A tyrosine stands out on one helix of this target, a cadmium efflux system accessory family protein from Gemella. Polar and basic side chains surround its ring, and a few small hydrophobic ones lie nearby. The binder is an 87-residue minibinder. All structures and outcomes here are computed, so each change in binding is a prediction rather than a measurement.

Target: MNLEERDKVYNFLNLIADKRRIDIIYLIMKKRLCVQDIAEIINETVANTSYHLQQLKKGNIVKVEKEGKEVFYSLSDKHVYEILENVLEHISHK

Starting design: SEDDERFVSKLREAMAKGLKETKVTYRGVDITITLENGRLAFTNMDKLASMVDYVDIVELITDVIDEFGFNANGDGKDGVAWFDLYQ

Predicted starting complex, target first:
Amino acid sequence: MNLEERDKVYNFLNLIADKRRIDIIYLIMKKRLCVQDIAEIINETVANTSYHLQQLKKGNIVKVEKEGKEVFYSLSDKHVYEILENVLEHISHK
Amino acid sequence: SEDDERFVSKLREAMAKGLKETKVTYRGVDITITLENGRLAFTNMDKLASMVDYVDIVELITDVIDEFGFNANGDGKDGVAWFDLYQ
């Protein structure tokens, strides 16, 4: 792994290391959702939720789907979810 | 859009000059931009959120923040959105 790749890995892990972003990832893996529904489910403000979604979008973790006036967020792919699942499996072992 | 360009231009000016308060009308909503003690804040964002995808507004703001070399933590309450700037 060269230094550029190491820095990209660092930035990605740093992007994921947030409780709200982790909750969002697990939530929208199951079903695409709009910002207001996400905010309501995770019990955060629309402003806070929008900030985290924008960060996840910038990192290519989530994608946007527009249907008329409605805007939905979903995972770009399953890789991030699978990484988090592996972390859970690791921390649950004795 | 023309409104997006005006908003971004005002935000750039506020950050470049270190203006503590700047006012701009965006999509018919009067927004006060404040910058003080490393916190960039915007009023009336709840009104704006009923008209546009709020994530798109956040993107406009964070793109400018990035241009100035800052990182940010964003939050909001009672119609005010803020971004705590850090490097």
């Amino acid at each position: 792994m060269n230094l550029e790749e190491r820095d990209k890995v660092y930035n990605f892990l740093n992007l994921i290391a947030d409780k709200r972003r982790i909750d969002i990832i697990y939530l929208i893996m199951k079903k695409r959702l709009c910002v207001q529904d996400i905010a309501e489910i995770i019990n955060e403000t629309v402003a806070n939720t929008s900030y985290h979604l924008q960060q996840l979008k910038k990192g290519n973790i989530v994608k946007v789907e527009k249907e008329g006036k409605e805007v939905f967020y979903s995972l770009s792919d399953k890789h991030v979810y699978e990484i988090l699942e592996n972390v859970l499996e690791h921390i649950s072992h004795k | 859009s023309e409104d997006d360009e005006r908003f971004v231009s005002k935000l750039r000016e506020a950050m470049a000059k270190g203006l503590k308060e700047t006012k701009v009308t965006y999509r018919g909503v009067d927004i006060t931009i404040t910058l003080e003690n490393g916190r960039l804040a915007f009023t009336n964002m709840d009104k704006l959120a009923s008209m546009v995808d709020y994530v798109d507004i956040v993107e406009l703001i964070t793109d400018v923040i990035d241009e100035f070399g800052f990182n940010a933590n964003g939050d909001g309450k009672d119609g005010v959105a803020w971004f705590d700037l850090y490097q």

That tyrosine is the target's Tyr51. The binder initially lays its second helix across the target's Val46, Ser50, Tyr51 and Gln54, while its fourth strand runs past Thr45, Asn48 and Tyr51.

Trial 1 makes Gly74→Phe in the binder's fourth strand, and predicted binding is reduced. The glycine only grazes the target's Asn48 and Tyr51, and with phenylalanine the complex cannot be modelled with confidence. There is probably no room for a ring here.

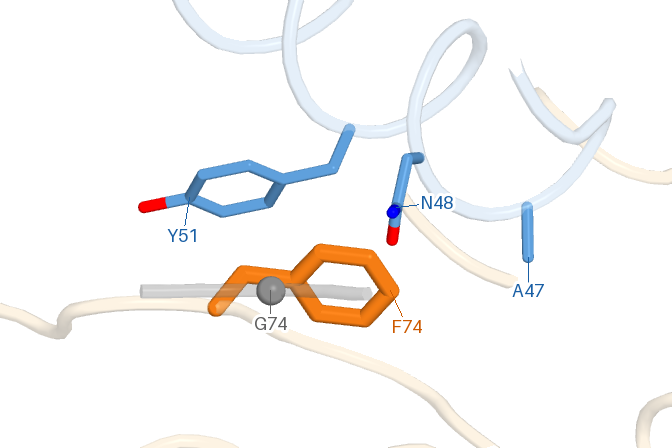
Gly74→Phe beside the target's Ala47, Asn48 and Tyr51, with the old residue gray, the new one orange and the target's residues blue. The close-ups each come from a single predicted structure, whose polar contacts are dashed; some don't hold up in repeat predictions, and the text doesn't count them.

Trial 2 combines Val52→Ala + Val58→Ile + Asp66→Asn in the second helix, and predicted binding is greatly improved. Val52 had no lasting contact, whereas Ala52 and its neighbour Met51 both form backbone hydrogen bonds with the target's loop residue Lys69. Ile58 rests on the target's Ser50 alone, where valine also reached Tyr51 and Gln54. Asn66 replaces a salt bridge to the target's Lys58 with a hydrogen bond. The helix seems to reseat itself against the loop, though no single swap can take the credit. All three are carried forward.

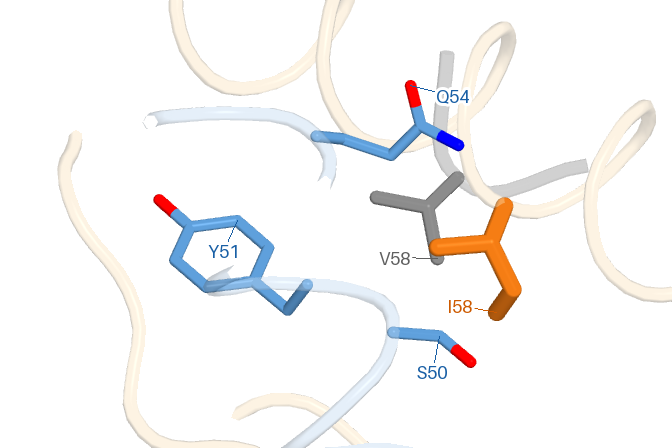
Val58→Ile with the target's Ser50, Tyr51 and Gln54.

With Tyr54→Leu in the same helix, trial 3 leaves predicted binding sharply reduced. The ring covers the target's Val46 and Ala47, but leucine reaches only Val46, and the binder's Val55 loses a backbone hydrogen bond to the target's Gln54. Hydrophobicity alone appears insufficient without the ring's breadth.

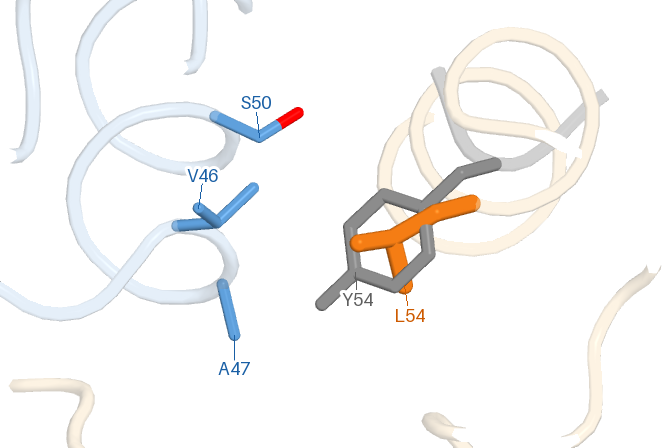
Tyr54→Leu with the target's Val46, Ala47 and Ser50.

Trial 4 tries Asp63→Glu, and predicted binding is essentially unchanged. This helix position gives up its salt bridge to the target's Lys58, while the binder's Tyr54 gains a hydrogen bond to the backbone of the target's Ala47. Either the bridge matters little or the gain offsets it. Aspartate stays.

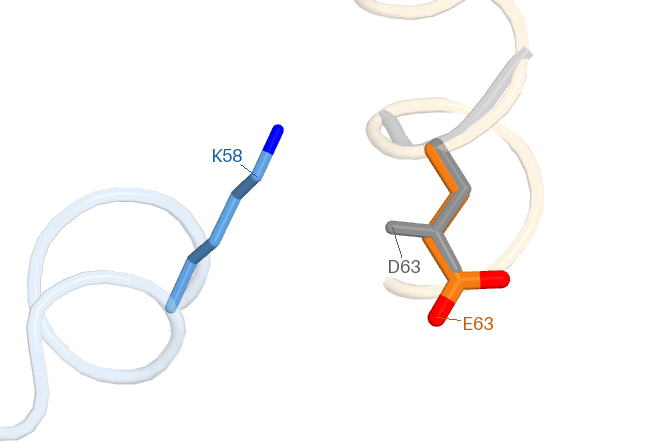
Asp63→Glu near the target's Lys58.

In trial 5, Glu59→Gln, predicted binding is reduced. Both side chains lie against the target's Gln54 from the second helix, but the salt bridge to its Lys57 becomes a neutral hydrogen bond. Since the shape hardly changes, the missing charge is the likely cause, and new hydrogen bonds elsewhere do not compensate.

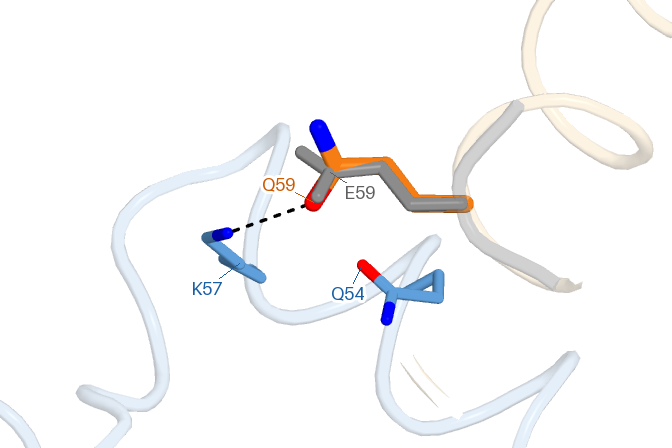
Glu59→Gln with the target's Gln54 and Lys57.

Trial 6 brings Ala49→Val + Asp56→Ala + Thr62→Asn, and predicted binding is greatly reduced. Beforehand, Ala49 in a binder loop brushes the target's Lys69. On the helix, Asp56 pairs with the target's Lys66, and Thr62 nestles among its Tyr51, Gln54 and Gln55. The variant has no reliable docked arrangement, so the loss cannot be assigned to one swap.

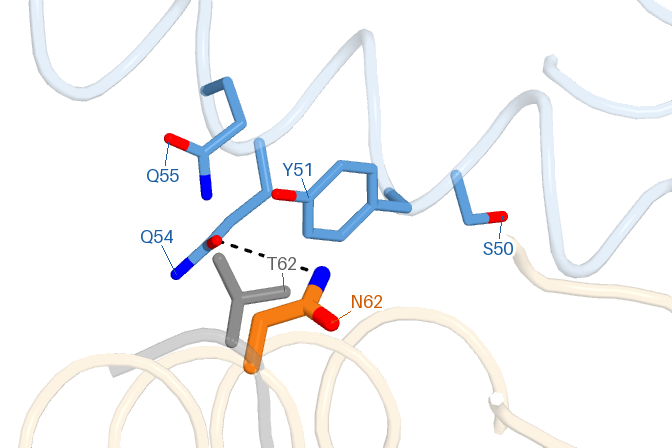
Thr62→Asn among the target's Ser50, Tyr51, Gln54 and Gln55.

For Asn73→Asp in the fourth strand, trial 7, predicted binding is improved. Asparagine scarcely meets the target's Arg20 and Asn48, while aspartate forms a salt bridge with Arg20. Adding charge at nearly constant size seems to outweigh a lost hydrogen bond between the binder's Asn71 and the target's Tyr51. This becomes the best design so far.

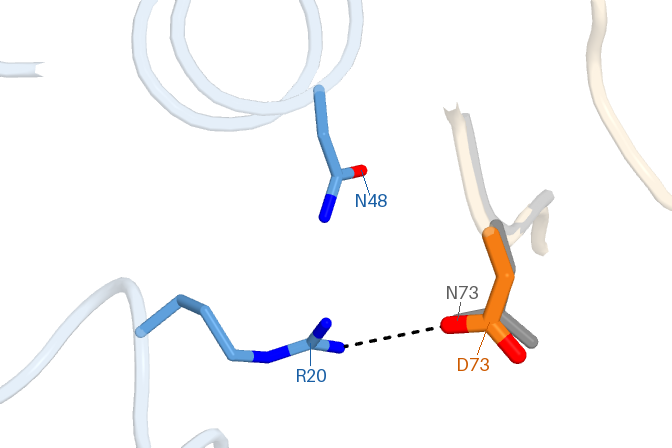
Asn73→Asp with the target's Arg20 and Asn48.

Trial 8 makes Asp75→Glu on that strand, and predicted binding is strongly reduced. Either acid only skims the target's Thr45 and Ala47, so the local contacts do not explain the result. Farther off, some hydrogen bonds appear, while the binder's Val55 loses its bond to the target's Gln54 and Thr62 leaves the target's Gln55.

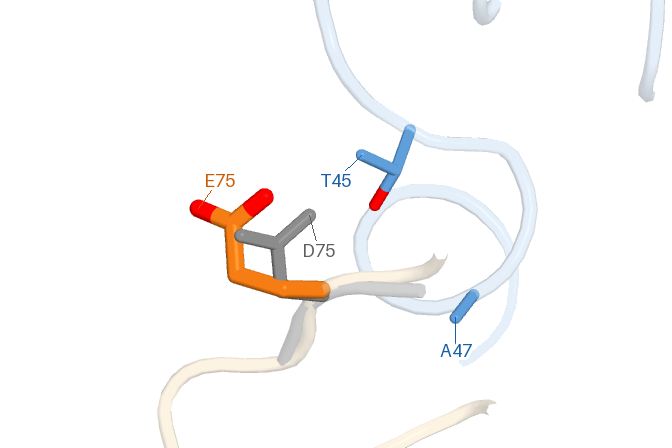
Asp75→Glu near the target's Thr45 and Ala47.

Trial 9 returns to Glu59→Gln, now with Asp73 present, and predicted binding is again reduced. Contact with the target's Gln54 persists, and the Lys57 salt bridge once more becomes a hydrogen bond. The repeat strengthens the case for a charge here.

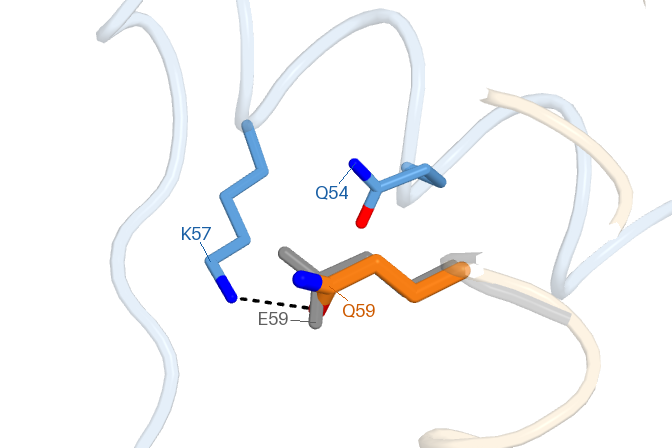
Glu59→Gln beside the target's Gln54 and Lys57.

After Asn66→Gln in trial 10, predicted binding is much reduced. In the best design so far, this helix asparagine hydrogen-bonds to the target's Gln55, and the longer glutamine turns to Lys58 instead. The binder's Val55 and Thr62 also lose their links to the target's Gln54 and Gln55 respectively, suggesting that the extra methylene unsettles the helix's fit.

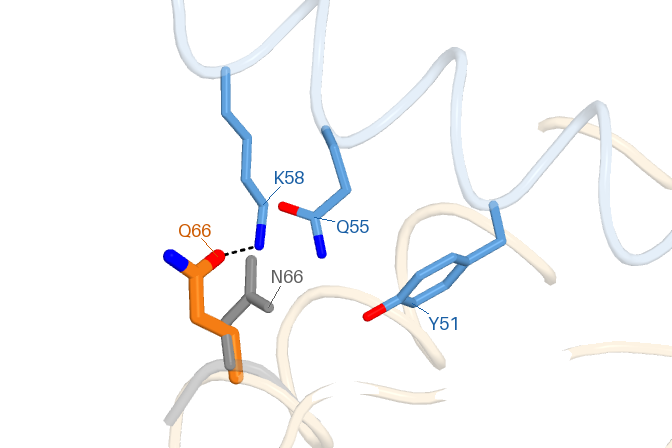
Asn66→Gln with the target's Tyr51, Gln55 and Lys58.

Trial 11 joins Glu59→Asp + Asp63→Pro + Gly74→Ala, and predicted binding is greatly reduced. Asp59 keeps the bridge to the target's Lys57. Ala74 keeps a backbone hydrogen bond to the target's Asn48 and adds contact with Tyr51. Pro63 forfeits the Lys58 bridge, and the same Val55 and Thr62 contacts disappear. Proline, which disrupts helical hydrogen bonding, is a plausible culprit, but it is not tested alone.

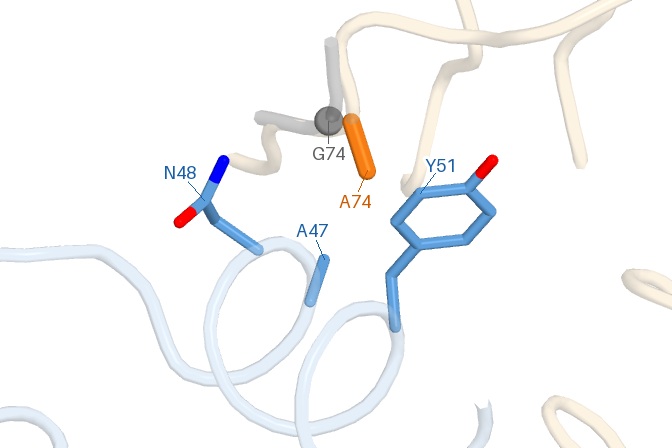
Gly74→Ala with the target's Ala47, Asn48 and Tyr51.

With Ala72→Trp in trial 12, predicted binding is severely reduced. This strand alanine sits against the target's Tyr51 and hydrogen-bonds to it through the backbone. Tryptophan yields no trustworthy model of the complex, probably because its bulk prevents so close an approach.

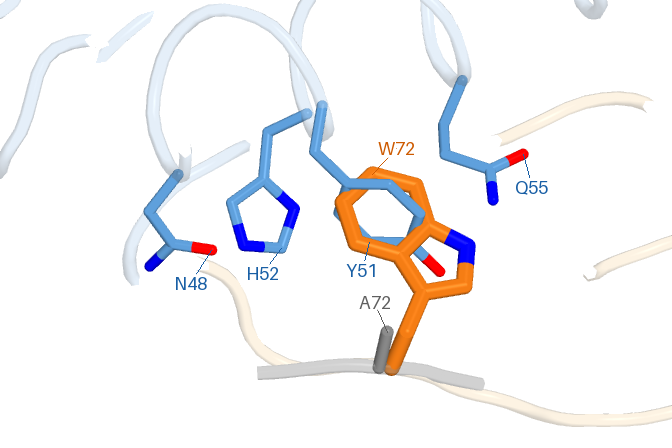
Ala72→Trp, laid onto the earlier design's pose, with the target's Asn48, Tyr51, His52 and Gln55.

Trial 13 changes a binder loop with Ser50→Gln, and predicted binding is greatly reduced. Serine rests against the target's Lys69, whereas glutamine just grazes Gln36. Although other contacts form, the binder's neighbouring Met51 comes away from the target's Val35, Gln36 and Val46. Losing that packing may be the main cost.

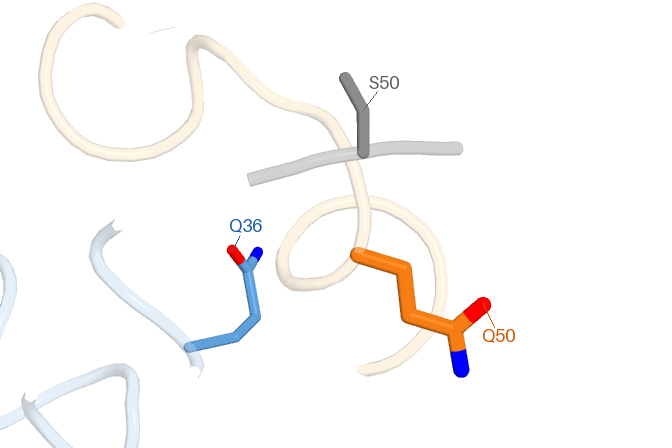
Ser50→Gln near the target's Gln36, with the old binder laid onto the new pose.

In trial 14, Tyr54→Phe, predicted binding is reduced, though less than it was with leucine. The ring still covers the target's Val46 and Ala47, and the binder's Ile58 gains contact with the target's Tyr51. The hydroxyl apparently contributes, but these contacts do not show how.

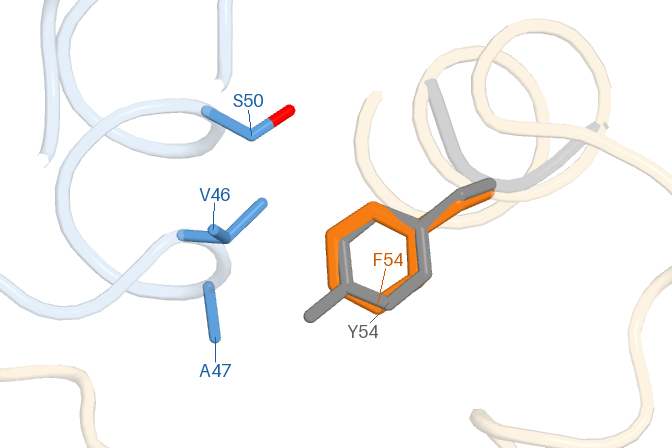
Tyr54→Phe with the target's Val46, Ala47 and Ser50.

Trial 15 makes Met51→Ile + Glu59→Ala + Asp73→Gly, and predicted binding is sharply reduced. Branched isoleucine in the second helix still meets the target's Val35 and Gln36 but misses Val46, and both backbone bonds to Lys69 vanish. The other two swaps remove the bridges to the target's Lys57 and Arg20. Earlier single swaps support the value of both charges, so isoleucine's share is uncertain.

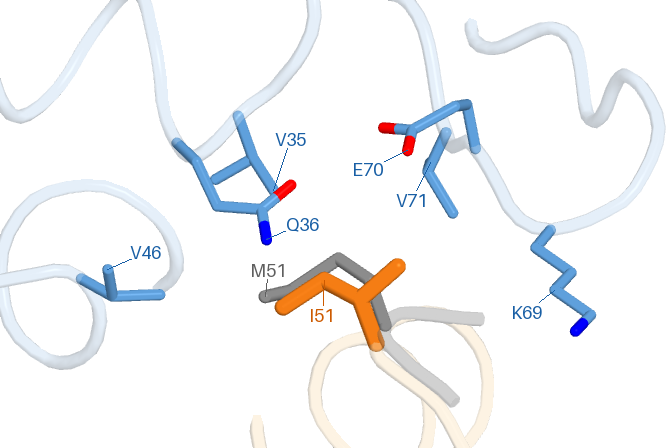
Met51→Ile with the target's Val35, Gln36, Val46 and Lys69.

For Asp56→Glu + Glu59→Ser + Asp75→Leu, trial 16, predicted binding is greatly reduced. These swaps lengthen the partner of the target's Lys66, remove the acid facing Lys57, and put a hydrophobic group near Thr45 and Ala47. No convincing complex emerges, and their effects cannot be separated.

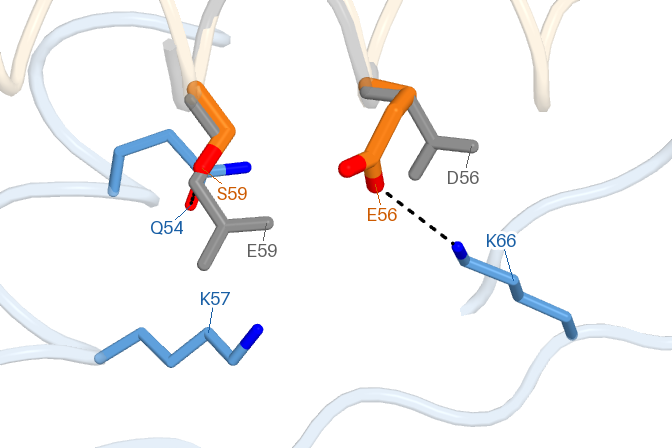
Glu59→Ser + Asp56→Glu with the target's Gln54, Lys57 and Lys66.

The best design overall comes from trial 7 and carries Val52→Ala + Val58→Ile + Asp66→Asn + Asn73→Asp. Its interface is confidently modelled, and its predicted binding is greatly improved over the start.

Final design: SEDDERFVSKLREAMAKGLKETKVTYRGVDITITLENGRLAFTNMDKLASMADYVDIIELITDVINEFGFNADGDGKDGVAWFDLYQ

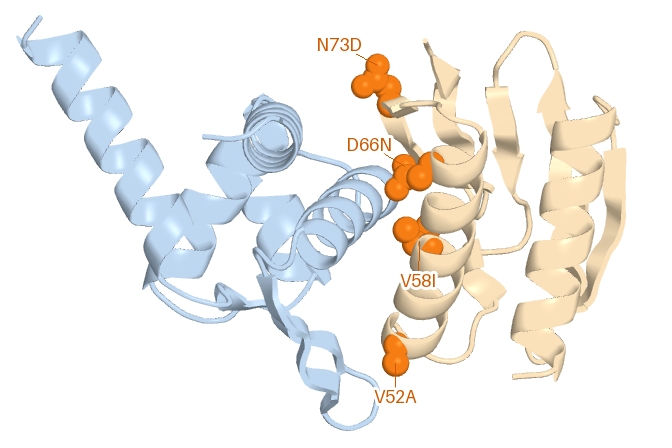
The whole final complex, with the target pale blue, the binder pale orange and side chains that differ from the start as orange spheres.

The predictions favor a binder that meets this target's basic residues with acids, most clearly Glu59 opposite Lys57 and Asp73 opposite Arg20. The binder's Asp56 and Asp63 pair with the target's Lys66 and Lys58, though the evidence for needing those bridges is weaker. For the hydrophobic patch around the target's Val46, they favor a tyrosine at binder position 54, with Met51 packed alongside and the backbone of Met51 and Ala52 bonded to the target's Lys69.

Around the target's Tyr51, the favored binder residues are compact: Thr62, Ala72 and Gly74, with Asn66 reaching the nearby Gln55. The changes to avoid are large rings at binder positions 72 and 74, neutral replacements for the two key acids, and longer side chains at 50, 66 and 75, even when their chemistry looks conservative.